The target is Rpo11, a subunit of DNA-directed RNA polymerase from the DPANN group of archaea. The site combines helical surface with neighboring strands, including the one at the N-terminus.

Target sequence: MEANILKTGDKNELKVEFSEKDEGFLNLIKTALWAQSETEMAGFKMDHPTAGKPIFTLKVKPGKDAKKVWNSALDSVSEQLDSFGKDVKKLK

Starting nanobody: QVQLQESGGGLVQAGGSLTLSCAVSGLTFSLKNMGWFRQAPGKEREFVAAIYLRIGLTYYTDSVKGRFTISRDNAKNTVFLQMNSLKPEDTAVYYCAAGREASIFKFIENNDADYWGQGTQVTVSS

Structure prediction before any mutation:
């Protein structure tokens, strides 16, 4: 999946456009962002079922760095996916 | 430490295709991101493409979107750059790069990385 970092005017805001409508993956990111105390707003918008690309918006507390919060969320999602893969291999 | 070795550069006609490879060796378990940068004559080195190794999330600079594809073979610790529809303005030395942090923003915004290859020349003739 391709991501595009959109320009914002503020260090506490980040917008990411994704190439695919993968709601499962985007919800994992959303959950990981809300697990962090710095998060004030986290969600994605699907303007068109057939035409738009999802745009994820993150806002964090003033004076905090949205990029750091985003990086921590991706790291958390990556760890969850690795753990799930290991459990599936054990069942086989 | 970490060593990066590029291959696949060369001379190609405009509209042509080329695949670059980057072999990664050493203490690779800490690497989170890999990518490609390029430096044209008389210009600063610039970000081209990157991949978050664990989840396969990819990023491209605007001028290469739809033409270049970054991919990986984690079993061999190799990253590829498929370059299609090449233009003379793509002529540059291409560098493989790697990062230890989960942050892709060092690549995209700072044009910087933790480890660098030696570079491979790509020349696109008109």
């Amino acid at each position: 999946m391709e991501a595009n970092i959109l320009k914002t005017g503020d260090k506490n805001e980040l917008k990411v456009e994704f190439s695919e409508k993968d709601e499962g993956f985007l919800n994992l990111i959303k959950t990981a962002l809300w697990a962090q105390s710095e998060t004030e707003m986290a969600g994605f918008k699907m303007d068109h079922p057939t035409a738009g690309k999802p745009i994820f918006t993150l806002k964090v507390k003033p004076g905090k760095d949205a990029k750091k919060v985003w990086n921590s969320a991706l790291d958390s999602v990556s760890e969850q996916l690795d753990s799930f893969g290991k459990d599936v291999k054990k069942l086989k | 430490q970490v060593q990066l070795q590029e291959s696949g550069g060369g001379l190609v006609q405009a509209g042509g295709s080329l695949t670059l490879s980057c072999a990664v060796s050493g203490l690779t378990f800490s690497l989170k991101n890999m990518g490609w940068f390029r430096q044209a004559p008389g210009k600063e080195r610039e970000f081209v493409a990157a991949i978050y190794l664990r989840i396969g999330l990819t990023y491209y600079t605007d001028s290469v979107k739809g033409r270049f594809t970054i991919s990986r073979d984690n079993a061999k610790n190799t990253v590829f750059l498929q370059m299609n529809s090449l233009k003379p303005e793509d002529t540059a030395v291409y560098y493989c790069a790697a990062g230890r942090e989960a942050s892709i923003f060092k690549f995209i915004e700072n044009n910087d990385a933790d480890y660098w290859g030696q570079g491979t020349q790509v020349t696109v003739s008109s």

Both chains are numbered sequentially, without an antibody numbering scheme. Every structure here, and every gain, loss or tie, is computed rather than measured. Each round makes replacements in the working design, the best binder so far, and is compared with it.

## Round 1

Problem: What is L57I likely to do to binding?

Solution: Likely nothing, so the working design stays. In CDR2, Leu57 rests against the target's Met1, Ala3 and Phe18, whereas Ile57 meets Phe18 and Phe25. Trading one set of nonpolar contacts for another seems to come out even.

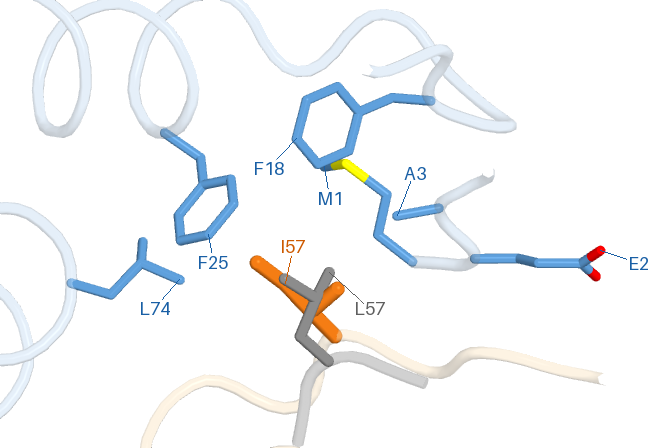
L57I near target Met1, Ala3, Phe18 and Phe25, with the old side chain gray, the new one orange and target residues blue. Dashes in these pictures mark polar contacts in a single prediction; the description keeps to bonds found in a majority of the models.

## Round 2

Problem: Before Y59E+E109Q goes on the order sheet, does it hurt binding?

Solution: Yes, predicted binding suffers badly, and the pair is dropped. Tyr59 in CDR2 covers the target's Ala3 and Ile5, and Glu109 in CDR3 forms a salt bridge with target Lys67. The variant has no reliable placement. Putting charge on a nonpolar patch or neutralizing the bridge could each be responsible.

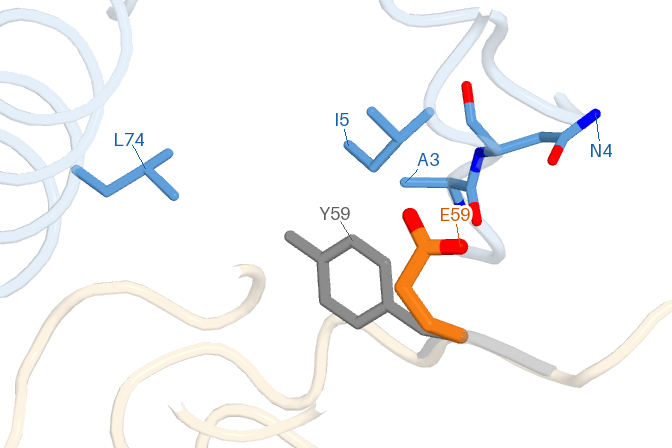
Y59E overlaid on the earlier pose, beside target Ala3, Asn4 and Ile5.

## Round 3

Problem: If the working design acquires Y52M+R54K+L57V, which way does binding move?

Solution: Sharply downward, most likely, so none is kept. In CDR2, Tyr52 hydrogen-bonds to target Asp75, and Arg54 pairs with target Asp82. Methionine lacks the hydroxyl, lysine offers fewer hydrogen bonds, and valine has less reach than Leu57. With no dependable model of the complex, these remain possible causes.

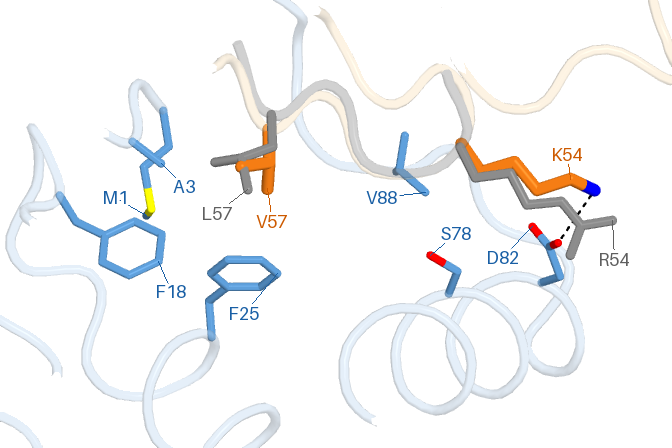
L57V and R54K near target Phe18, Phe25, Ser78 and Asp82.

## Round 4

Problem: What is I55L+A102D likely to do to binding?

Solution: Likely enhance it, and both join the working design. In CDR2, Leu55 keeps isoleucine's contacts with target Phe25 and Ser78 and adds Leu74. In CDR3, Ala102 lies against target Asp75, while Asp102 hydrogen-bonds to target Asn71. Fuller packing, the new bond or both may help.

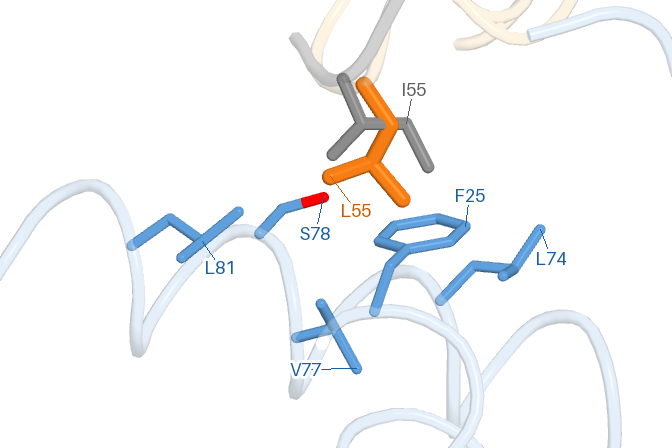
I55L among target Phe25, Leu74, Val77, Ser78 and Leu81.

## Round 5

Problem: Would ordering D102R+F105M+I108V mean weaker binding?

Solution: Yes, much weaker by prediction, and it is set aside. In CDR3, Phe105 nestles among the target's Ile5, Leu14, Lys67, Trp70 and Asn71. Met105 loses Leu14, perhaps filling the pocket less well than a ring. Arg102 makes backbone hydrogen bonds with target Asn71 and Asp75, and residue 108 only grazes target Ile5 either way. Their separate effects are unknown.

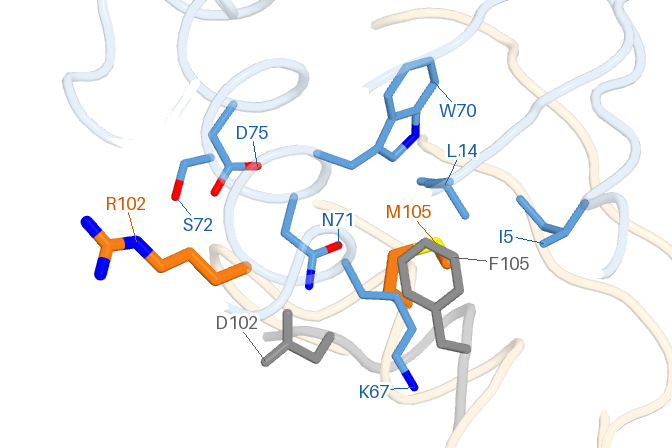
F105M and D102R near target Ile5, Leu14, Trp70, Asn71 and Asp75.

## Round 6

Problem: Suppose the working design takes L55I+Y59W. Where does binding go?

Solution: Most likely far down, so neither stays. Ile55 meets the same target residues as Leu55, and Trp59 adds target Asn4 and Val16 to tyrosine's contacts. However, the binder's Leu57 leaves target Phe25 and Leu74 for Ala3, suggesting that the loop seats less well.

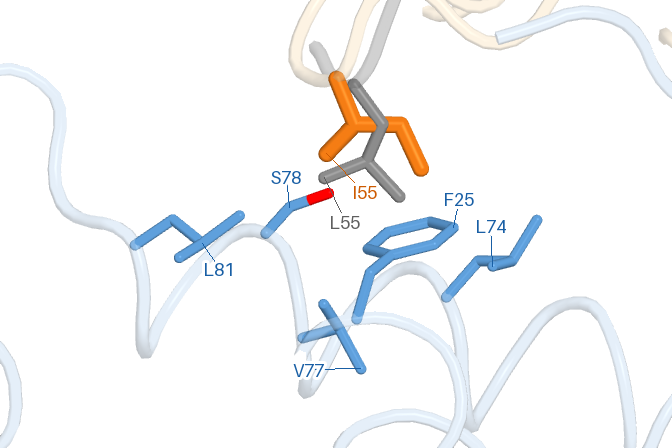
L55I beside target Phe25, Leu74 and Ser78.

## Round 7

Problem: What effect is G56M+Y59F likely to have?

Solution: Likely a large loss, and it is discarded. Met56 in CDR2 only brushes target Met1, as glycine does, and Phe59 covers target Ala3 and Ile5 like tyrosine. The contacts do not explain the drop.

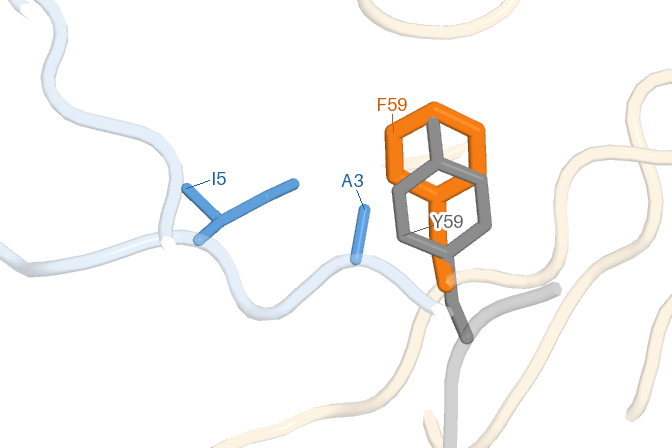
Y59F beside target Ala3 and Ile5.

## Round 8

Problem: Before Y52R is ordered, does it hurt binding?

Solution: No, it is predicted to help, and it is carried forward. Arg52 preserves tyrosine's packing on target Leu74, turns the hydrogen bond with Asp75 into a salt bridge, and adds a hydrogen bond to Asn71. A long stem with a positive tip appears to suit this nonpolar patch with an acidic edge.

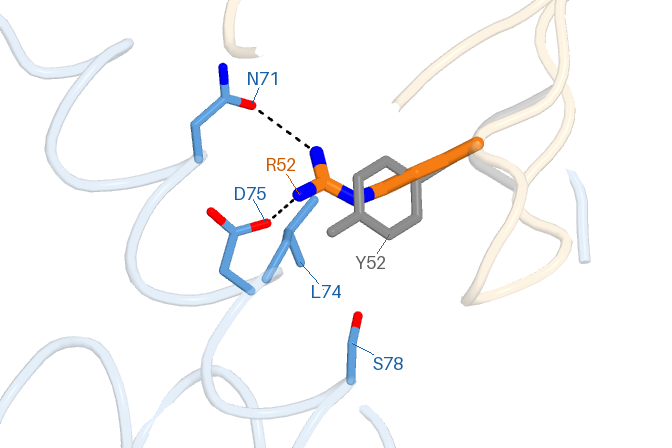
Y52R beside target Asn71, Leu74 and Asp75.

## Round 9

Problem: With R52T+Y59F+F105H, which way would binding move?

Solution: Steeply downward, most likely, and the working design stands. No trustworthy pose emerges. Thr52 cannot replace arginine's salt bridge to target Asp75, Phe59 lacks tyrosine's hydroxyl, and His105 brings polarity to the pocket by target Trp70. Any of these could contribute.

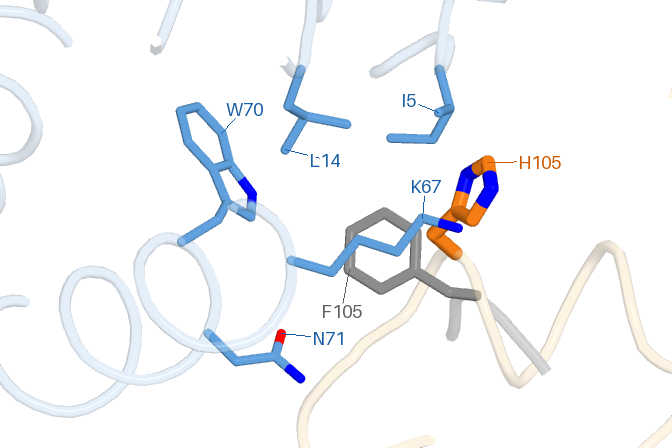
F105H overlaid on the earlier pose, near target Ile5, Leu14 and Trp70.

## Round 10

Problem: What is L57V+T58N likely to do to binding?

Solution: Likely diminish it greatly, so both are dropped. Val57 gives up leucine's contacts with target Met1, Phe18 and Phe25 for Leu74 alone. Asn58 loses the backbone hydrogen bonds that Thr58 makes with target Met1 and Ala3. The binder shifts, plausibly because CDR2 is no longer fastened to that strand.

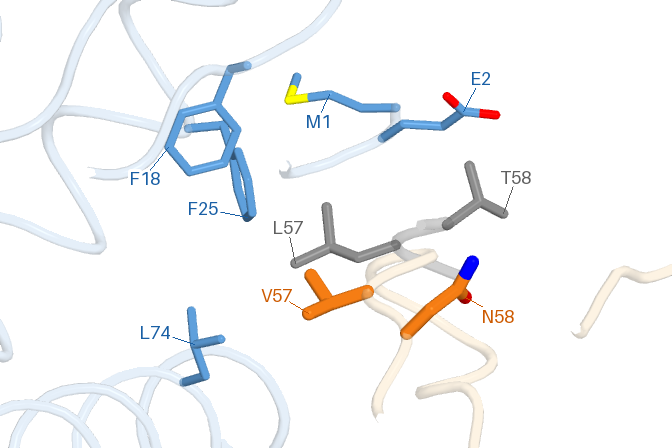
L57V and T58N near target Met1, Glu2, Phe18, Phe25 and Leu74.

## Round 11

Problem: If Y59M+F105Y goes on order, should binding suffer?

Solution: Yes, severely in the prediction, and it is not adopted. Met59 removes the ring over target Ala3 and Ile5, while Tyr105 adds a hydroxyl in a largely nonpolar pocket. The binder's placement is too uncertain to show which matters.

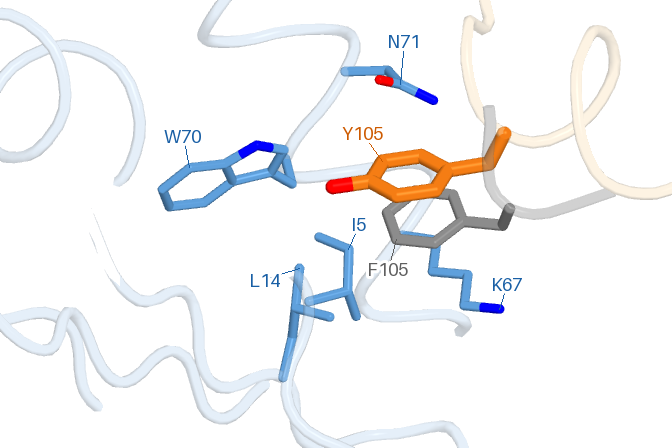
F105Y among target Ile5, Leu14, Lys67, Trp70 and Asn71.

## Round 12

Problem: Suppose the working design gains E101V+F105Y. Which way does binding go?

Solution: Downward, most likely, so neither is kept. In CDR3, Glu101 merely skims target Asn71, and valine makes no lasting contact. Tyr105 hydrogen-bonds to Asn71 but loses target Leu14 and Trp70, which may be a poor trade. The binder's Lys32 and Arg54 also lose salt bridges to target Asp75 and Glu79, respectively.

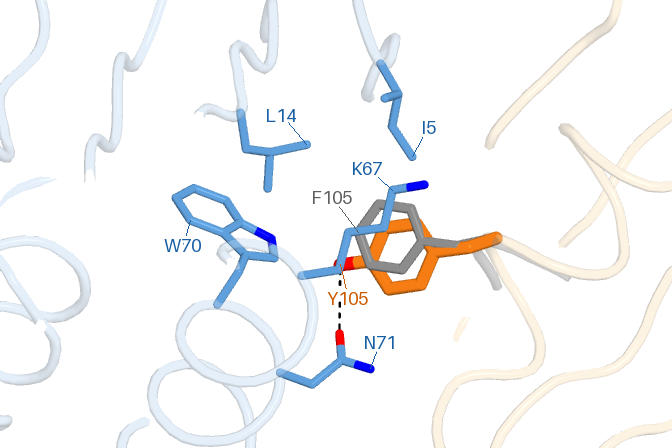
F105Y near target Leu14, Trp70 and Asn71.

## Round 13

Problem: What is K32P likely to do to binding?

Solution: Likely nothing, and lysine stays. Lys32 in CDR1 forms a salt bridge with target Asp75, while proline makes no stable contact. The bridge looks dispensable, perhaps because the binder's Arg52 already pairs with that aspartate.

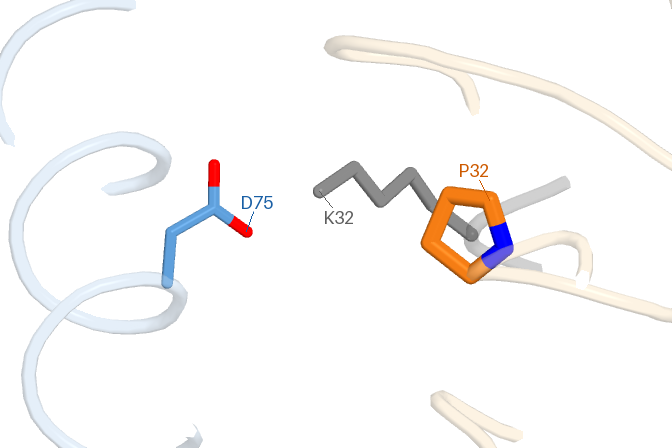
K32P beside target Asp75.

## Round 14

Problem: Before G56I+L57K+T58M is ordered, does it hurt binding?

Solution: Yes, the predicted loss is large, and all three are left out. No credible complex results. Lys57 would put charge where leucine meets target Met1, Phe18 and Phe25, and the bulkier Ile56 and Met58 might disturb pairing with the target's strand.

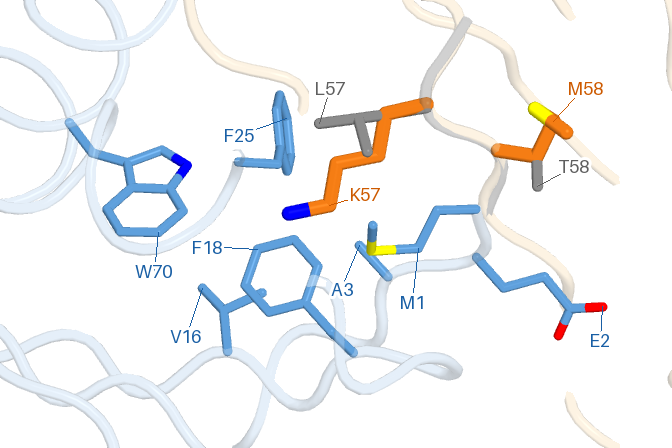
L57K and T58M overlaid on the earlier pose, near target Met1, Ala3, Phe18 and Phe25.

## Round 15

Problem: If the working design acquires L57R, where does binding head?

Solution: Far downward, most likely, so leucine remains. The binder adopts a different pose, with Arg57 away from target Met1, Phe18 and Phe25 and salt-bridged to Asp75 and Asp82. This suggests that the nonpolar patch accepts charge poorly and that the new bridges do not compensate.

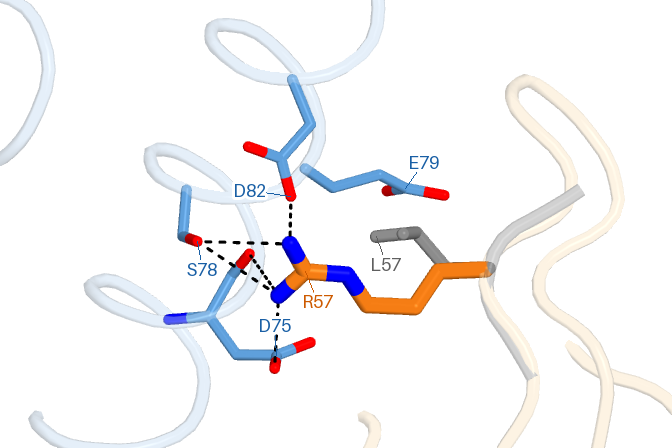
L57R near target Asp75, Ser78, Glu79 and Asp82, with the old binder overlaid on the new pose.

## Round 16

Problem: What is G56E+D102S+K106R likely to do to binding?

Solution: Likely enhance it, and all three are carried forward. Where glycine only brushes target Met1, Glu56 makes a backbone hydrogen bond. Ser102 keeps a hydrogen bond to target Asn71 and adds one to Asp75, which aspartate would tend to repel. Residue 106 in CDR3 has no steady contact before or after. The credit cannot be divided.

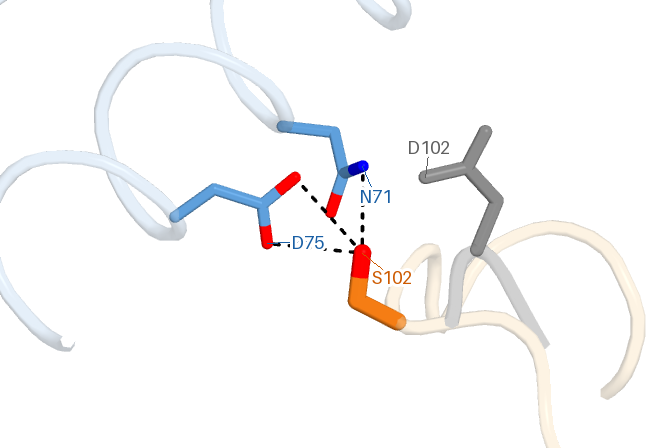
D102S beside target Asn71 and Asp75, with the old binder overlaid on the new pose.

## Round 17

Problem: Would putting T58D on the order sheet cost binding?

Solution: Yes, heavily by prediction, so threonine stays. Asp58 retains the backbone bonds to target Met1 and Ala3 and also leans on Met1, so the contacts do not explain the loss. Repulsion from nearby target Glu2 is one possibility.

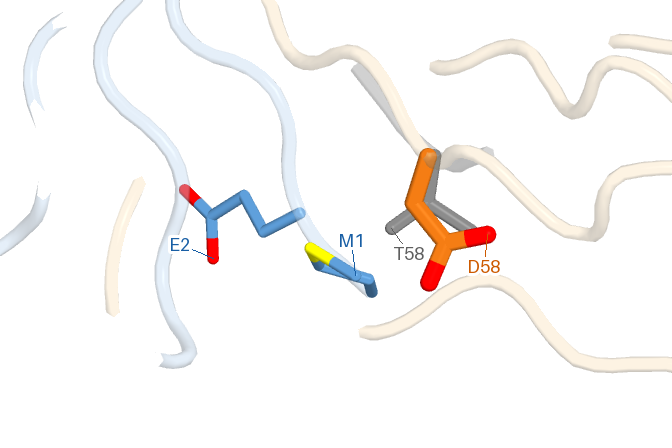
T58D beside target Met1 and Glu2.

## What the target favors

The best design comes from round 16 and differs from the start by Y52R+I55L+G56E+A102S+K106R. Its interface is modelled with confidence, and it is predicted to bind far better than the starting nanobody.

Final sequence: QVQLQESGGGLVQAGGSLTLSCAVSGLTFSLKNMGWFRQAPGKEREFVAAIRLRLELTYYTDSVKGRFTISRDNAKNTVFLQMNSLKPEDTAVYYCAAGRESSIFRFIENNDADYWGQGTQVTVSS

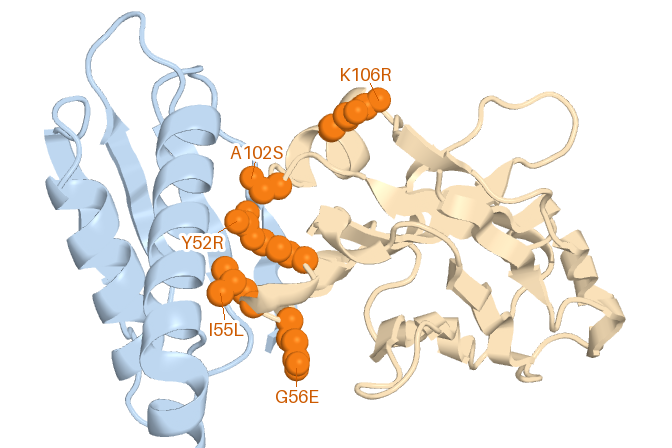
The final complex, with the target pale blue, the binder pale orange and side chains that differ from the start as orange spheres.

The predictions favor an interface carried by CDR2 and CDR3. Along the target's helix, they favor Arg52 against Asn71, Leu74 and Asp75, and a small, neutral hydrogen-bonding residue such as Ser102. The binder's Arg54 and Glu109 supply opposite charges to target Asp82 and Lys67, though neither is tested alone.

The nonpolar surface around target Phe25 and Leu74 suits Leu55 and Leu57, with isoleucine tolerated at 57. At the target's N-terminal strand, the models favor Thr58 for backbone pairing and Tyr59 over Ala3 and Ile5. They also favor Phe105 in the pocket by target Leu14 and Trp70. Every variant altering 59 or 105 fares worse, although always with other replacements present.

The predictions argue against positive charge at binder position 57, aspartate at 58, and giving up nonpolar packing merely to add polar contacts.